User: What surface does this nanobody cover on the AA1-like domain-containing protein from Teratosphaeria destructans?

Target: MYTSLLTLTLALATSTPITALSIQSRSTTVAQGTQSCKAKDSGNAITYTVFIGSPFDGDFCHTIQHTINSELGLSKQDIKSGTGTIEWRDCDSHASGQNYKLLFEYQHNHGAEINKALHGLFPSINGFNCPHH

Starting nanobody: QVQLVESGGGLVQPGGSLRLSCAASGFTLSSAYNYWVRQAPGKGPEWLSHMNYDGSTIKYTDSVKGRFTISRDNAKNTLYLQMNSLKPDDTAVYYCVAPIAGTTPNSYWGQGTQVTVSS

Predicted starting complex, target first:
């Protein structure tokens, strides 16, 4: 008897746009087994921000970076000399250890190689969607 | 239970050939990256070659490019390293490695197979 049509109408009106917008604007956390990849074009480079829904392990960051660098055709010597132009800024814990956060810059048109590397390292995640700029 | 078991190592003369095998059980090699790594006495590990999960990308370190060939038989769940024109500097323990997130550690390693190149 408490669920009148008026009460239901008010609940629908107040529940969708503001709550969804507030969550998206303040949170970059992804659920376990999911991912997000955003790319920002600064003109000279693409900045990738990747969140990975897997329990964080800091020792695995070396493997992630090596595998991405290798898919991009970069040697250890290229990276040490700065020849490859990749700039790793972050491979760190996020969402209280429930996510990885990756932050790095590279040349245009390499999203496919990044997606391939990440899928192979996180096979329980059904693909990555870093843009192909 | 995941296992990687290397075999095919041994003693060989310079200029000789060996074929290493890595038999996997407890997971499918074609679901992950597959690496060959070696460790010579008194040195750190050296990543030699890898193959991605669908076989579309194969990479080699410069010191073995043109002499070593990575391949995989998915029906046998087995990774191979064909080693030709072997040199004394190739003497090492050879490991196959499968890096997979969510394991502890986040890579599976075999026990290794010894390759010795000596006249």
């Amino acid at each position: 008897m408490y669920t009148s049509l008026l009460t239901l109408t008010l609940a629908l009106a107040t529940s969708t746009p503001i709550t969804a917008l507030s969550i998206q604007s303040r949170s970059t956390t992804v659920a376990q087994g999911t991912q997000s990849c955003k790319a920002k074009d600064s003109g000279n480079a693409i900045t990738y921000t990747v969140f990975i829904g897997s329990p964080f392990d800091g020792d695995f960051c070396h493997t992630i970076q090596h595998t991405i660098n290798s898919e991009l055709g970069l040697s250890k010597q290229d990276i040490k000399s700065g020849t490859g132009t990749i700039e790793w800024r972050d491979c760190d814990s996020h969402a209280s250890g429930q996510n990885y956060k990756l932050l790095f810059e590279y040349q245009h048109n390499h999203g496919a190689e990044i997606n391939k590397a990440l899928h192979g390292l996180f096979p329980s995640i059904n693909g990555f969607n870093c843009p192909h700029h | 239970q995941v296992q990687l078991v290397e075999s095919g190592g041994g003693l060989v003369q310079p200029g000789g050939s060996l074929r290493l095998s890595c038999a996997a059980s407890g997971f499918t090699l074609s679901s992950a990256y597959n690496y060959w790594v070696r460790q010579a006495p008194g040195k750190g590990p050296e990543w030699l070659s890898h193959m991605n999960y669908d076989g579309s990308t194969i990479k080699y370190t410069d010191s073995v490019k043109g002499r070593f060939t990575i391949s995989r038989d998915n029906a046998k769940n087995t990774l191979y390293l064909q080693m030709n024109s072997l040199k004394p500097d190739d003497t090492a323990v050879y490991y196959c490695v499968a890096p997979i997130a969510g394991t502890t550690p986040n890579s599976y390693w075999g026990q290794g197979t010894q390759v010795t190149v000596s006249s």

Reply: It covers two helical stretches of the target, around Phe60 to Glu71 and Lys116 to Leu121, plus neighboring loops. All structures and effects here come from computation, not experiment. Numbering is sequential along each chain, with no antibody scheme. Changes are always in the nanobody, and the residues it contacts are the target's.

User: The first mutant has S31Y, A32Y and T57K. Ser31 and Ala32 in CDR1 graze Gly120, Ser31 also Pro123, and Thr57 in CDR2 brushes Glu71. What happens?

Reply: It is predicted to bind much more weakly than the start, which remains the incumbent, the best design so far. No reliable placement emerges. The tyrosines may crowd the interface, or lysine may repel the target's Lys116.

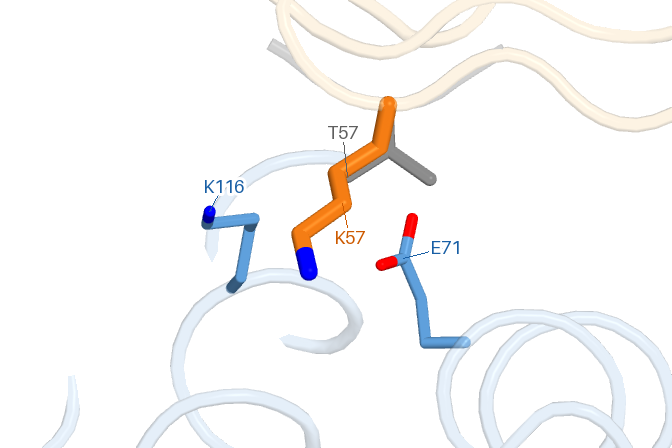
T57K overlaid on the starting pose near Glu71 and Lys116, with the old side chain gray, the new one orange and target residues blue. The close-ups each come from a single predicted structure, whose polar contacts are dashed; only those that persist from model to model count as bonds in the text.

User: What about A32F, Y33I and N106D? Ala32 skims Gly120. Tyr33 lies against Thr67, Glu71, Ala117 and Gly120, hydrogen-bonding to Glu71. Asn106 in CDR3 touches Phe60 and hydrogen-bonds to the target's Asp57.

Reply: The combination is computed to be unfavorable, and its pose is uncertain. Isoleucine cannot make the tyrosine's side-chain hydrogen bond, and the new aspartate would face another acid. Either could contribute.

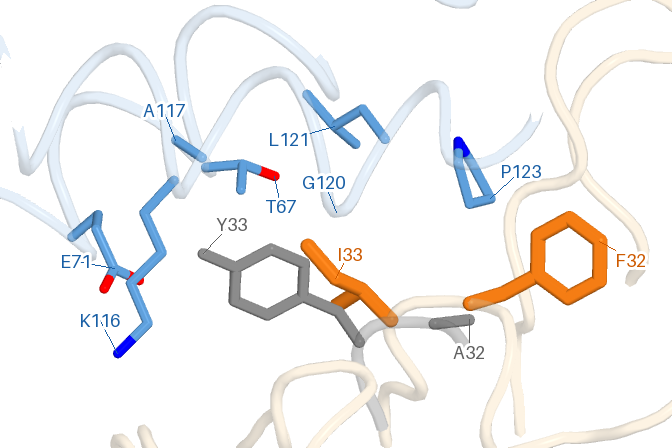
Y33I and A32F with the target's Thr67, Glu71, Gly120 and Pro123.

User: And Y53I alone? Tyr53 in CDR2 rests on Lys116 and Gly120.

Reply: That is expected to hurt, and the model cannot place it reliably. A flat ring probably covers the surface beside a glycine better than a branched side chain does.

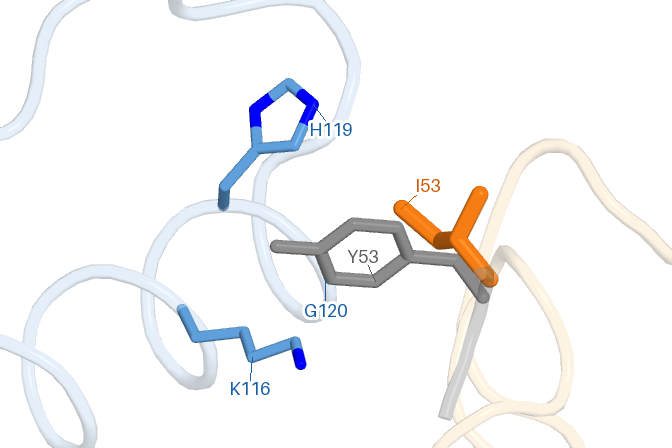
Y53I beside the target's Lys116, His119 and Gly120.

User: Next come Y33N, T57S and P99I. Tyr33 spans both helices, Thr57 grazes Glu71, and Pro99 in CDR3 nestles against Phe60, Thr63 and Leu121.

Reply: Much weaker binding is predicted, with no dependable pose. Losing both a broad ring and a rigid proline plausibly loosens the fit, though their effects cannot be separated.

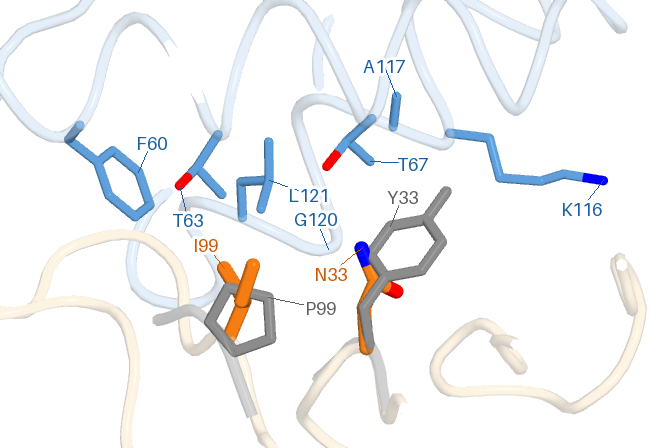
Y33N and P99I overlaid on the starting pose near Phe60, Thr67 and Leu121.

User: What does Y33G do by itself, removing the ring that touches Thr67, Glu71, Ala117 and Gly120?

Reply: It is computed to be strongly unfavorable. No trustworthy complex results, but this isolated change suggests that Tyr33 is an anchor. Glycine leaves nothing to bridge the helices and makes the loop more flexible.

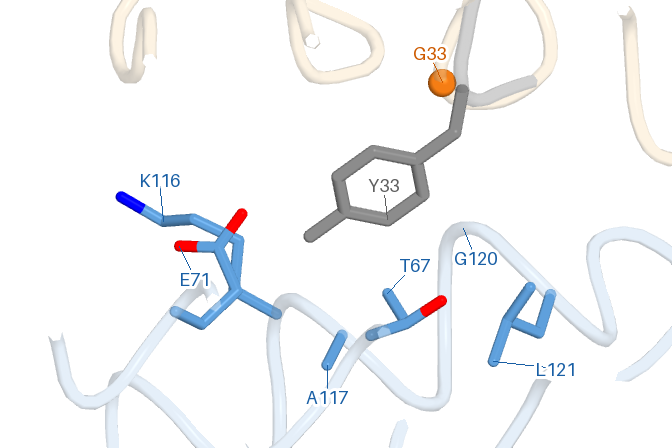
Y33G overlaid on the starting pose near Thr67, Glu71, Ala117 and Gly120.

User: How about Y35I? Tyr35 in CDR1 leans on His66 and hydrogen-bonds to Thr67.

Reply: This mutant is predicted to bind much more tightly and becomes the incumbent. Ile35 only skims Thr63 and Thr67. Elsewhere, Ala32 meets Pro123, framework Trp47 meets Ser70, and Tyr33 gains a backbone hydrogen bond with Gly120. His50 loses its bond to Ser70, while Pro99 and Ile100 ease off Thr63 and Pro123, respectively. The smaller side chain may let the nanobody settle differently.

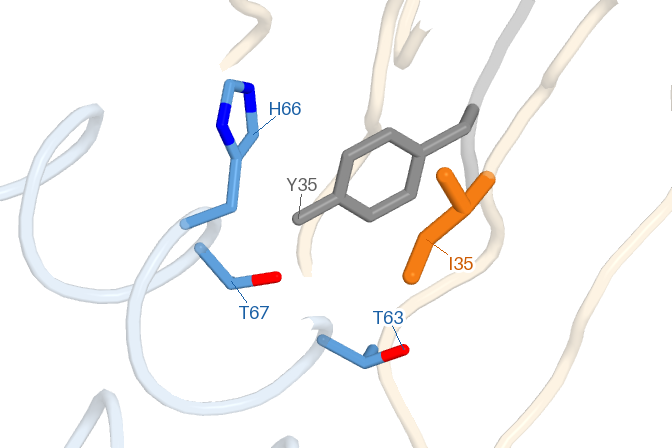
Y35I beside the target's Thr63, His66 and Thr67.

User: On that background, what of S31Y, Y33W and N52F? Ser31 brushes Pro123, Tyr33 now also reaches Leu121, and Asn52 in CDR2 lightly touches Glu71, Lys116 and Gly120.

Reply: Together they are expected to hurt badly, and the placement is unresolved. Every change adds bulk, so crowding is a reasonable guess.

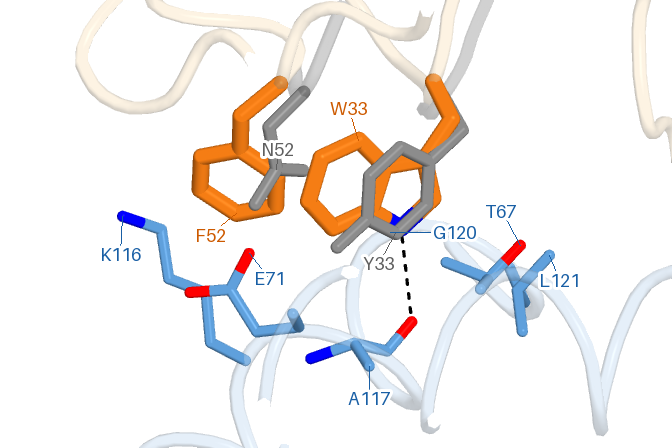
Y33W and N52F with the target's Thr67, Glu71, Lys116 and Gly120.

User: Consider A32L, G102S and P105V. Ala32 sits against Pro123, while in CDR3, Gly102 grazes Ser124 and Pro105 grazes the target's Asp57.

Reply: The prediction is far weaker binding, without a credible pose. Leucine may be too large, and replacing glycine and proline could reshape CDR3.

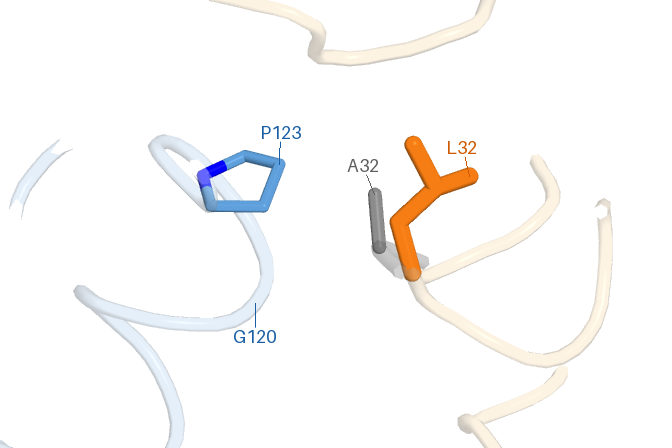
A32L near the target's Gly120 and Pro123.

User: And T57D alone? In the incumbent, Thr57 hydrogen-bonds to Glu71.

Reply: It is computed to be unfavorable. The new aspartate forms a salt bridge with Lys116 but also presses against the negatively charged Glu71. Here, repulsion and the lost hydrogen bond appear to outweigh the attraction.

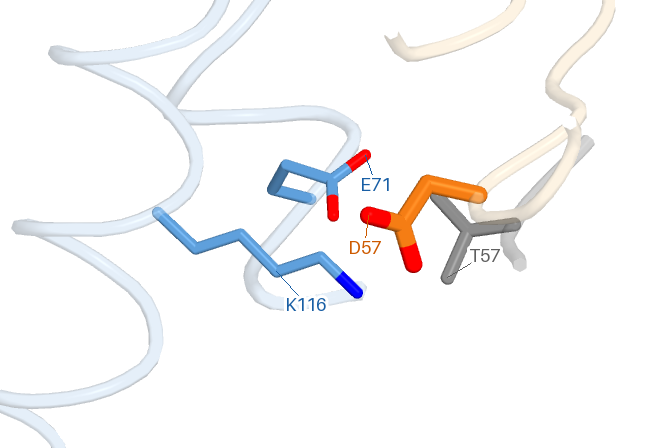
T57D with the target's Glu71 and Lys116.

User: What about Y33R, Y53Q and S107N? Tyr33 bridges the helices, Tyr53 covers Lys116, His119 and Gly120, and Ser107 in CDR3 touches Phe60.

Reply: This mutant is predicted to bind far more weakly, so Y35I alone remains the incumbent. Its new contacts are unclear, but flexible polar side chains probably replace the rings' broad packing poorly.

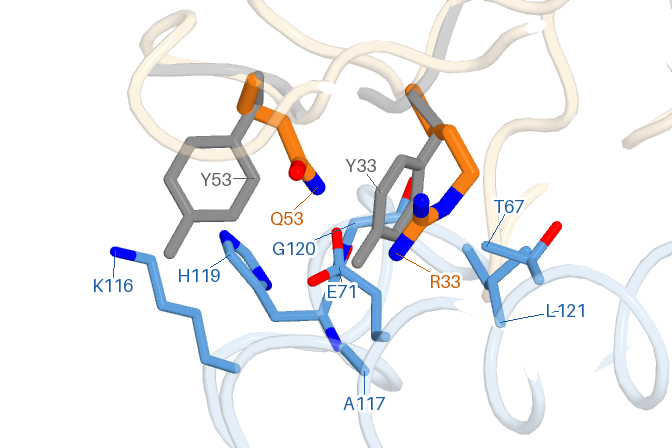
Y33R and Y53Q overlaid on the incumbent's pose near Glu71, Lys116 and Gly120.

User: Now take P99A, A101D and P105K, all in CDR3. Pro99 contacts Phe60 and Leu121, Ala101 contacts Pro123 and Ser124, and Pro105 skims the target's Asp57.

Reply: They are expected to hurt severely, and the model finds no convincing arrangement. Removing the prolines may slacken the loop, while aspartate brings charge to a largely nonpolar patch.

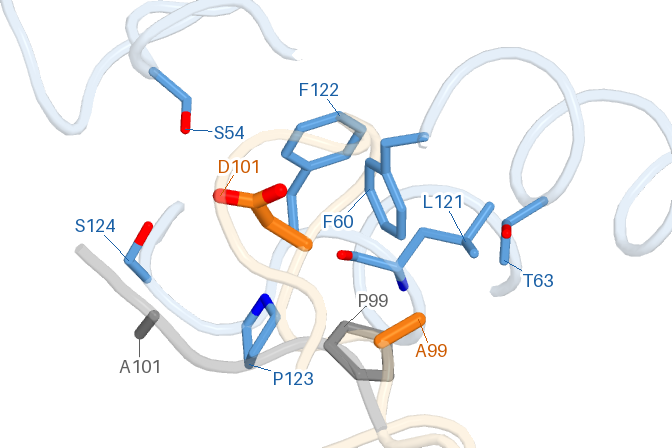
P99A and A101D overlaid on the incumbent's pose near Phe60, Leu121 and Pro123.

User: What happens with I35Y, T57D and N106S? Ile35 brushes Thr63 and Thr67, and Thr57 bonds to Glu71. Asn106 touches the target's Phe60 and Tyr100 and hydrogen-bonds to its Ser54, Tyr100 and Pro55 backbone.

Reply: Much tighter binding is predicted, making this the incumbent. The restored Tyr35 touches Thr63 and hydrogen-bonds to Thr67. The nanobody's Asp57 again pairs with Lys116 while pressing on Glu71, which the nanobody's Lys59 now touches, perhaps easing the repulsion. Ser106 contacts Phe60, hydrogen-bonds to Tyr100 and uses its backbone to bond with the target's Asp57. Trp47 leaves Ser70, and His50 stops packing against Glu71.

Earlier predictions favor both isoleucine at 35 and threonine at 57, so either context matters or N106S outweighs their loss. No single change can take the credit.

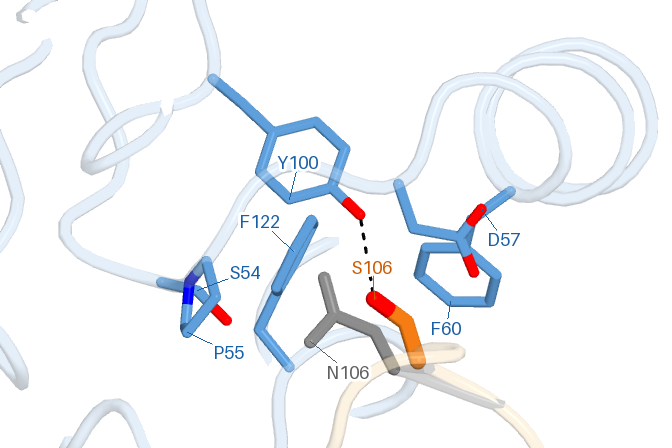
N106S among the target's Ser54, Pro55, Asp57, Phe60 and Tyr100.

User: From there, how do D54Q, P99I and S106I fare? Asp54 in CDR2 forms a salt bridge with Lys116, Pro99 meets Phe60 and Leu121, and Ser106 bonds to the target's Asp57 and Tyr100.

Reply: The set is computed to be highly unfavorable, leaving the pose in doubt. It removes a charge, a rigid ring and a hydroxyl, any of which could matter.

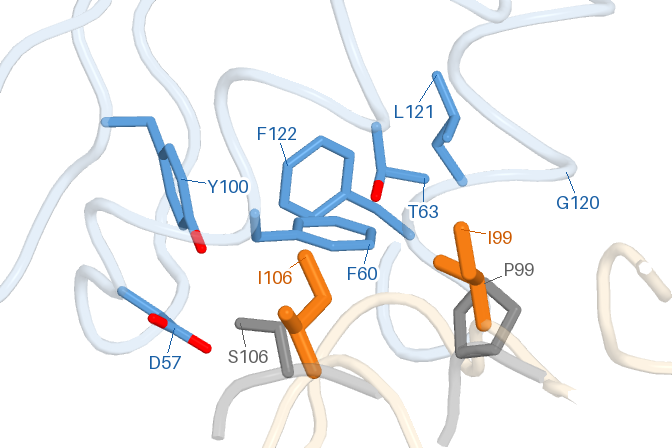
S106I and P99I overlaid on the incumbent's pose near the target's Asp57, Phe60, Tyr100 and Leu121.

User: And S106L alone, replacing the serine that touches Phe60 and bonds to the target's Asp57 and Tyr100?

Reply: It is predicted to bind much more weakly. Leucine lies against the target's Asp57 and Phe60 but makes neither hydrogen bond. The nanobody shifts, with Pro99 coming off Leu121 and Ser107 off Phe60. This spot seems to suit a small polar residue.

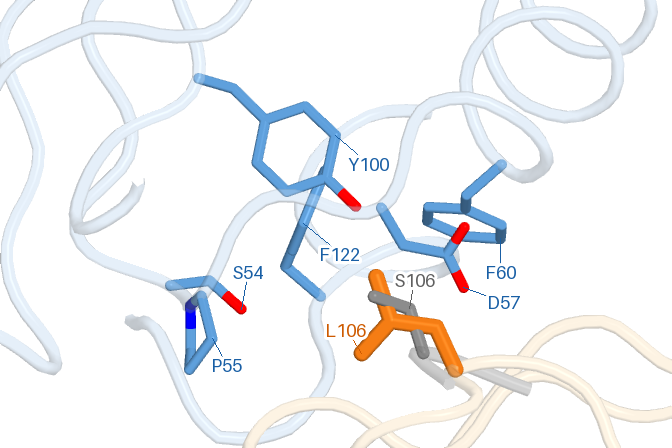
S106L beside the target's Asp57, Phe60 and Tyr100.

User: What does P99Y do where proline fits against Phe60 and Leu121?

Reply: Expect it to hurt considerably. No placement is reliable, but tyrosine is probably too large here, and it gives up proline's restraint on the backbone.

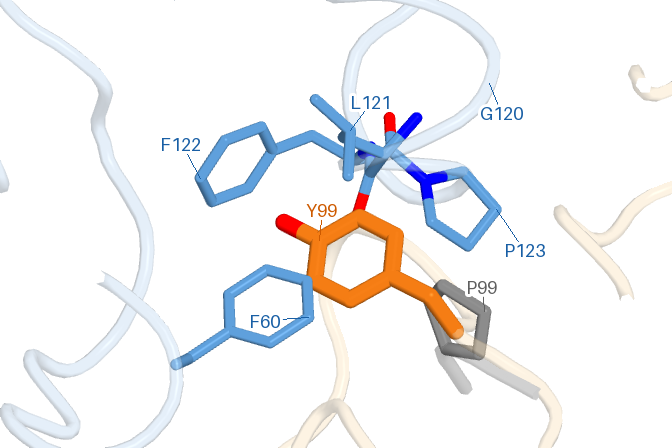
P99Y overlaid on the incumbent's pose near Phe60, Leu121 and Phe122.

User: How about S31L, Y53I and S106N? Ser31 grazes Pro123, Tyr53 covers Lys116, His119 and Gly120, and Ser106 bonds to the target's Asp57 and Tyr100.

Reply: Binding is predicted to be far weaker, and the geometry is uncertain. Y53I is a suspect, being computed as unfavorable alone in the starting design, but the other changes may add to it.

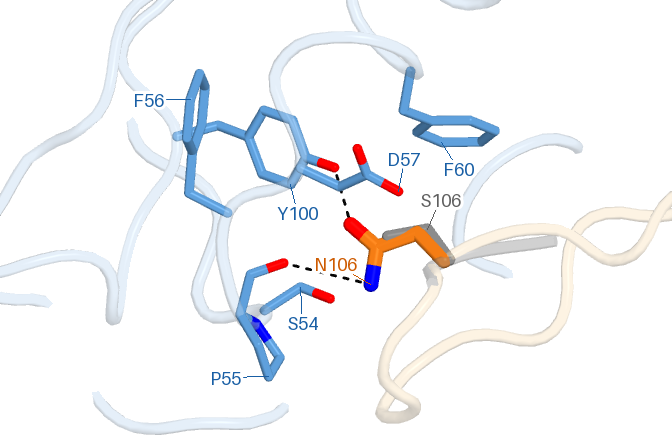
S106N near the target's Asp57, Phe60 and Tyr100.

User: What of Y33F, S56A and G102R? Tyr33 spans the helices, Ser56 in CDR2 hydrogen-bonds to Lys116, and Gly102 brushes Ser124.

Reply: This is computed to be very unfavorable, with no settled pose. Tyr33's hydroxyl shows no hydrogen bond to the target in the incumbent, so the lost Ser56 bond or the bulky arginine could matter more.

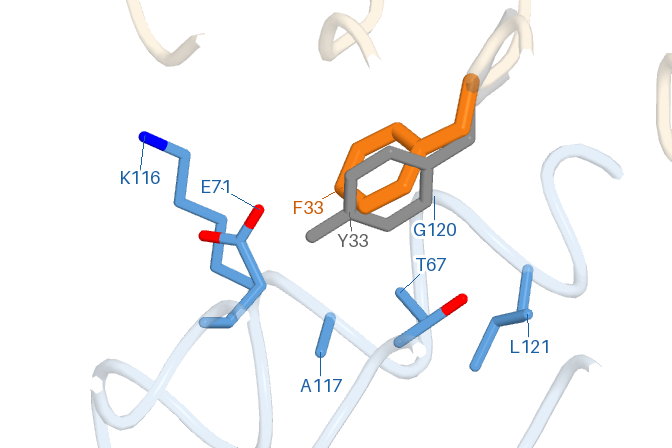
Y33F with the target's Thr67, Glu71, Ala117 and Leu121.

User: And Y33S, Y53F and I100M? Tyr33 contacts Thr67, Glu71, Ala117, Gly120 and Leu121. Tyr53 covers Lys116, His119 and Gly120, and Ile100 in CDR3 skims Pro123.

Reply: The mutant is expected to bind far more weakly. Ser33 touches and hydrogen-bonds to Gly120 alone, Phe53 keeps His119 and Gly120, and Met100 makes no lasting contact. The nanobody shifts, and its Asp54 and Ser56 lose their bonds to Lys116. New contacts, including Trp47 with Thr63, evidently do not compensate. Losing the ring at 33 is a likely contributor.

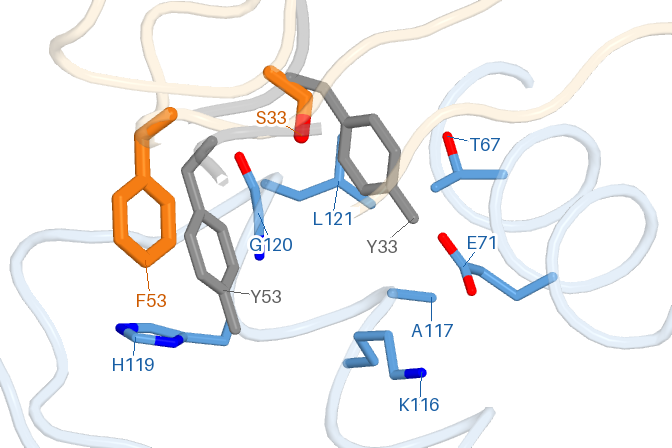
Y33S and Y53F with the target's Thr67, Glu71, Lys116, His119 and Gly120.

User: Which design is best overall?

Reply: The incumbent, which differs from the start only by T57D and N106S. It is predicted to bind much more tightly than the start, with a confidently modelled interface.

Final nanobody: QVQLVESGGGLVQPGGSLRLSCAASGFTLSSAYNYWVRQAPGKGPEWLSHMNYDGSDIKYTDSVKGRFTISRDNAKNTLYLQMNSLKPDDTAVYYCVAPIAGTTPSSYWGQGTQVTVSS

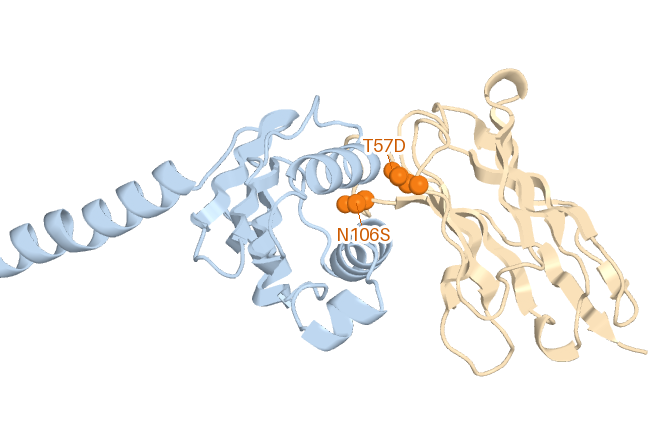
The final complex, with the target pale blue, the nanobody pale orange and the side chains that differ from the start as orange spheres.

User: What does this target want from a binder?

Reply: The predictions favor tyrosine at nanobody position 33 to bridge the helices, another at 53 over His119 and Gly120, and compact proline at 99 against Phe60 and Leu121. They favor a small polar residue at 106 beside the target's Asp57 and Tyr100.

In the best model, the nanobody's Asp54, Ser56 and Asp57 engage Lys116, although aspartate at 57 is favored only alongside other changes, perhaps because Glu71 is so close. Position 35 can take tyrosine or isoleucine, depending on context.

The predictions argue against stripping the rings from 33 or 53, putting a large ring at 99, or making 106 bulky and hydrophobic. Enlarging 31, 32 or 102 also looks risky, though that evidence comes only from combined changes.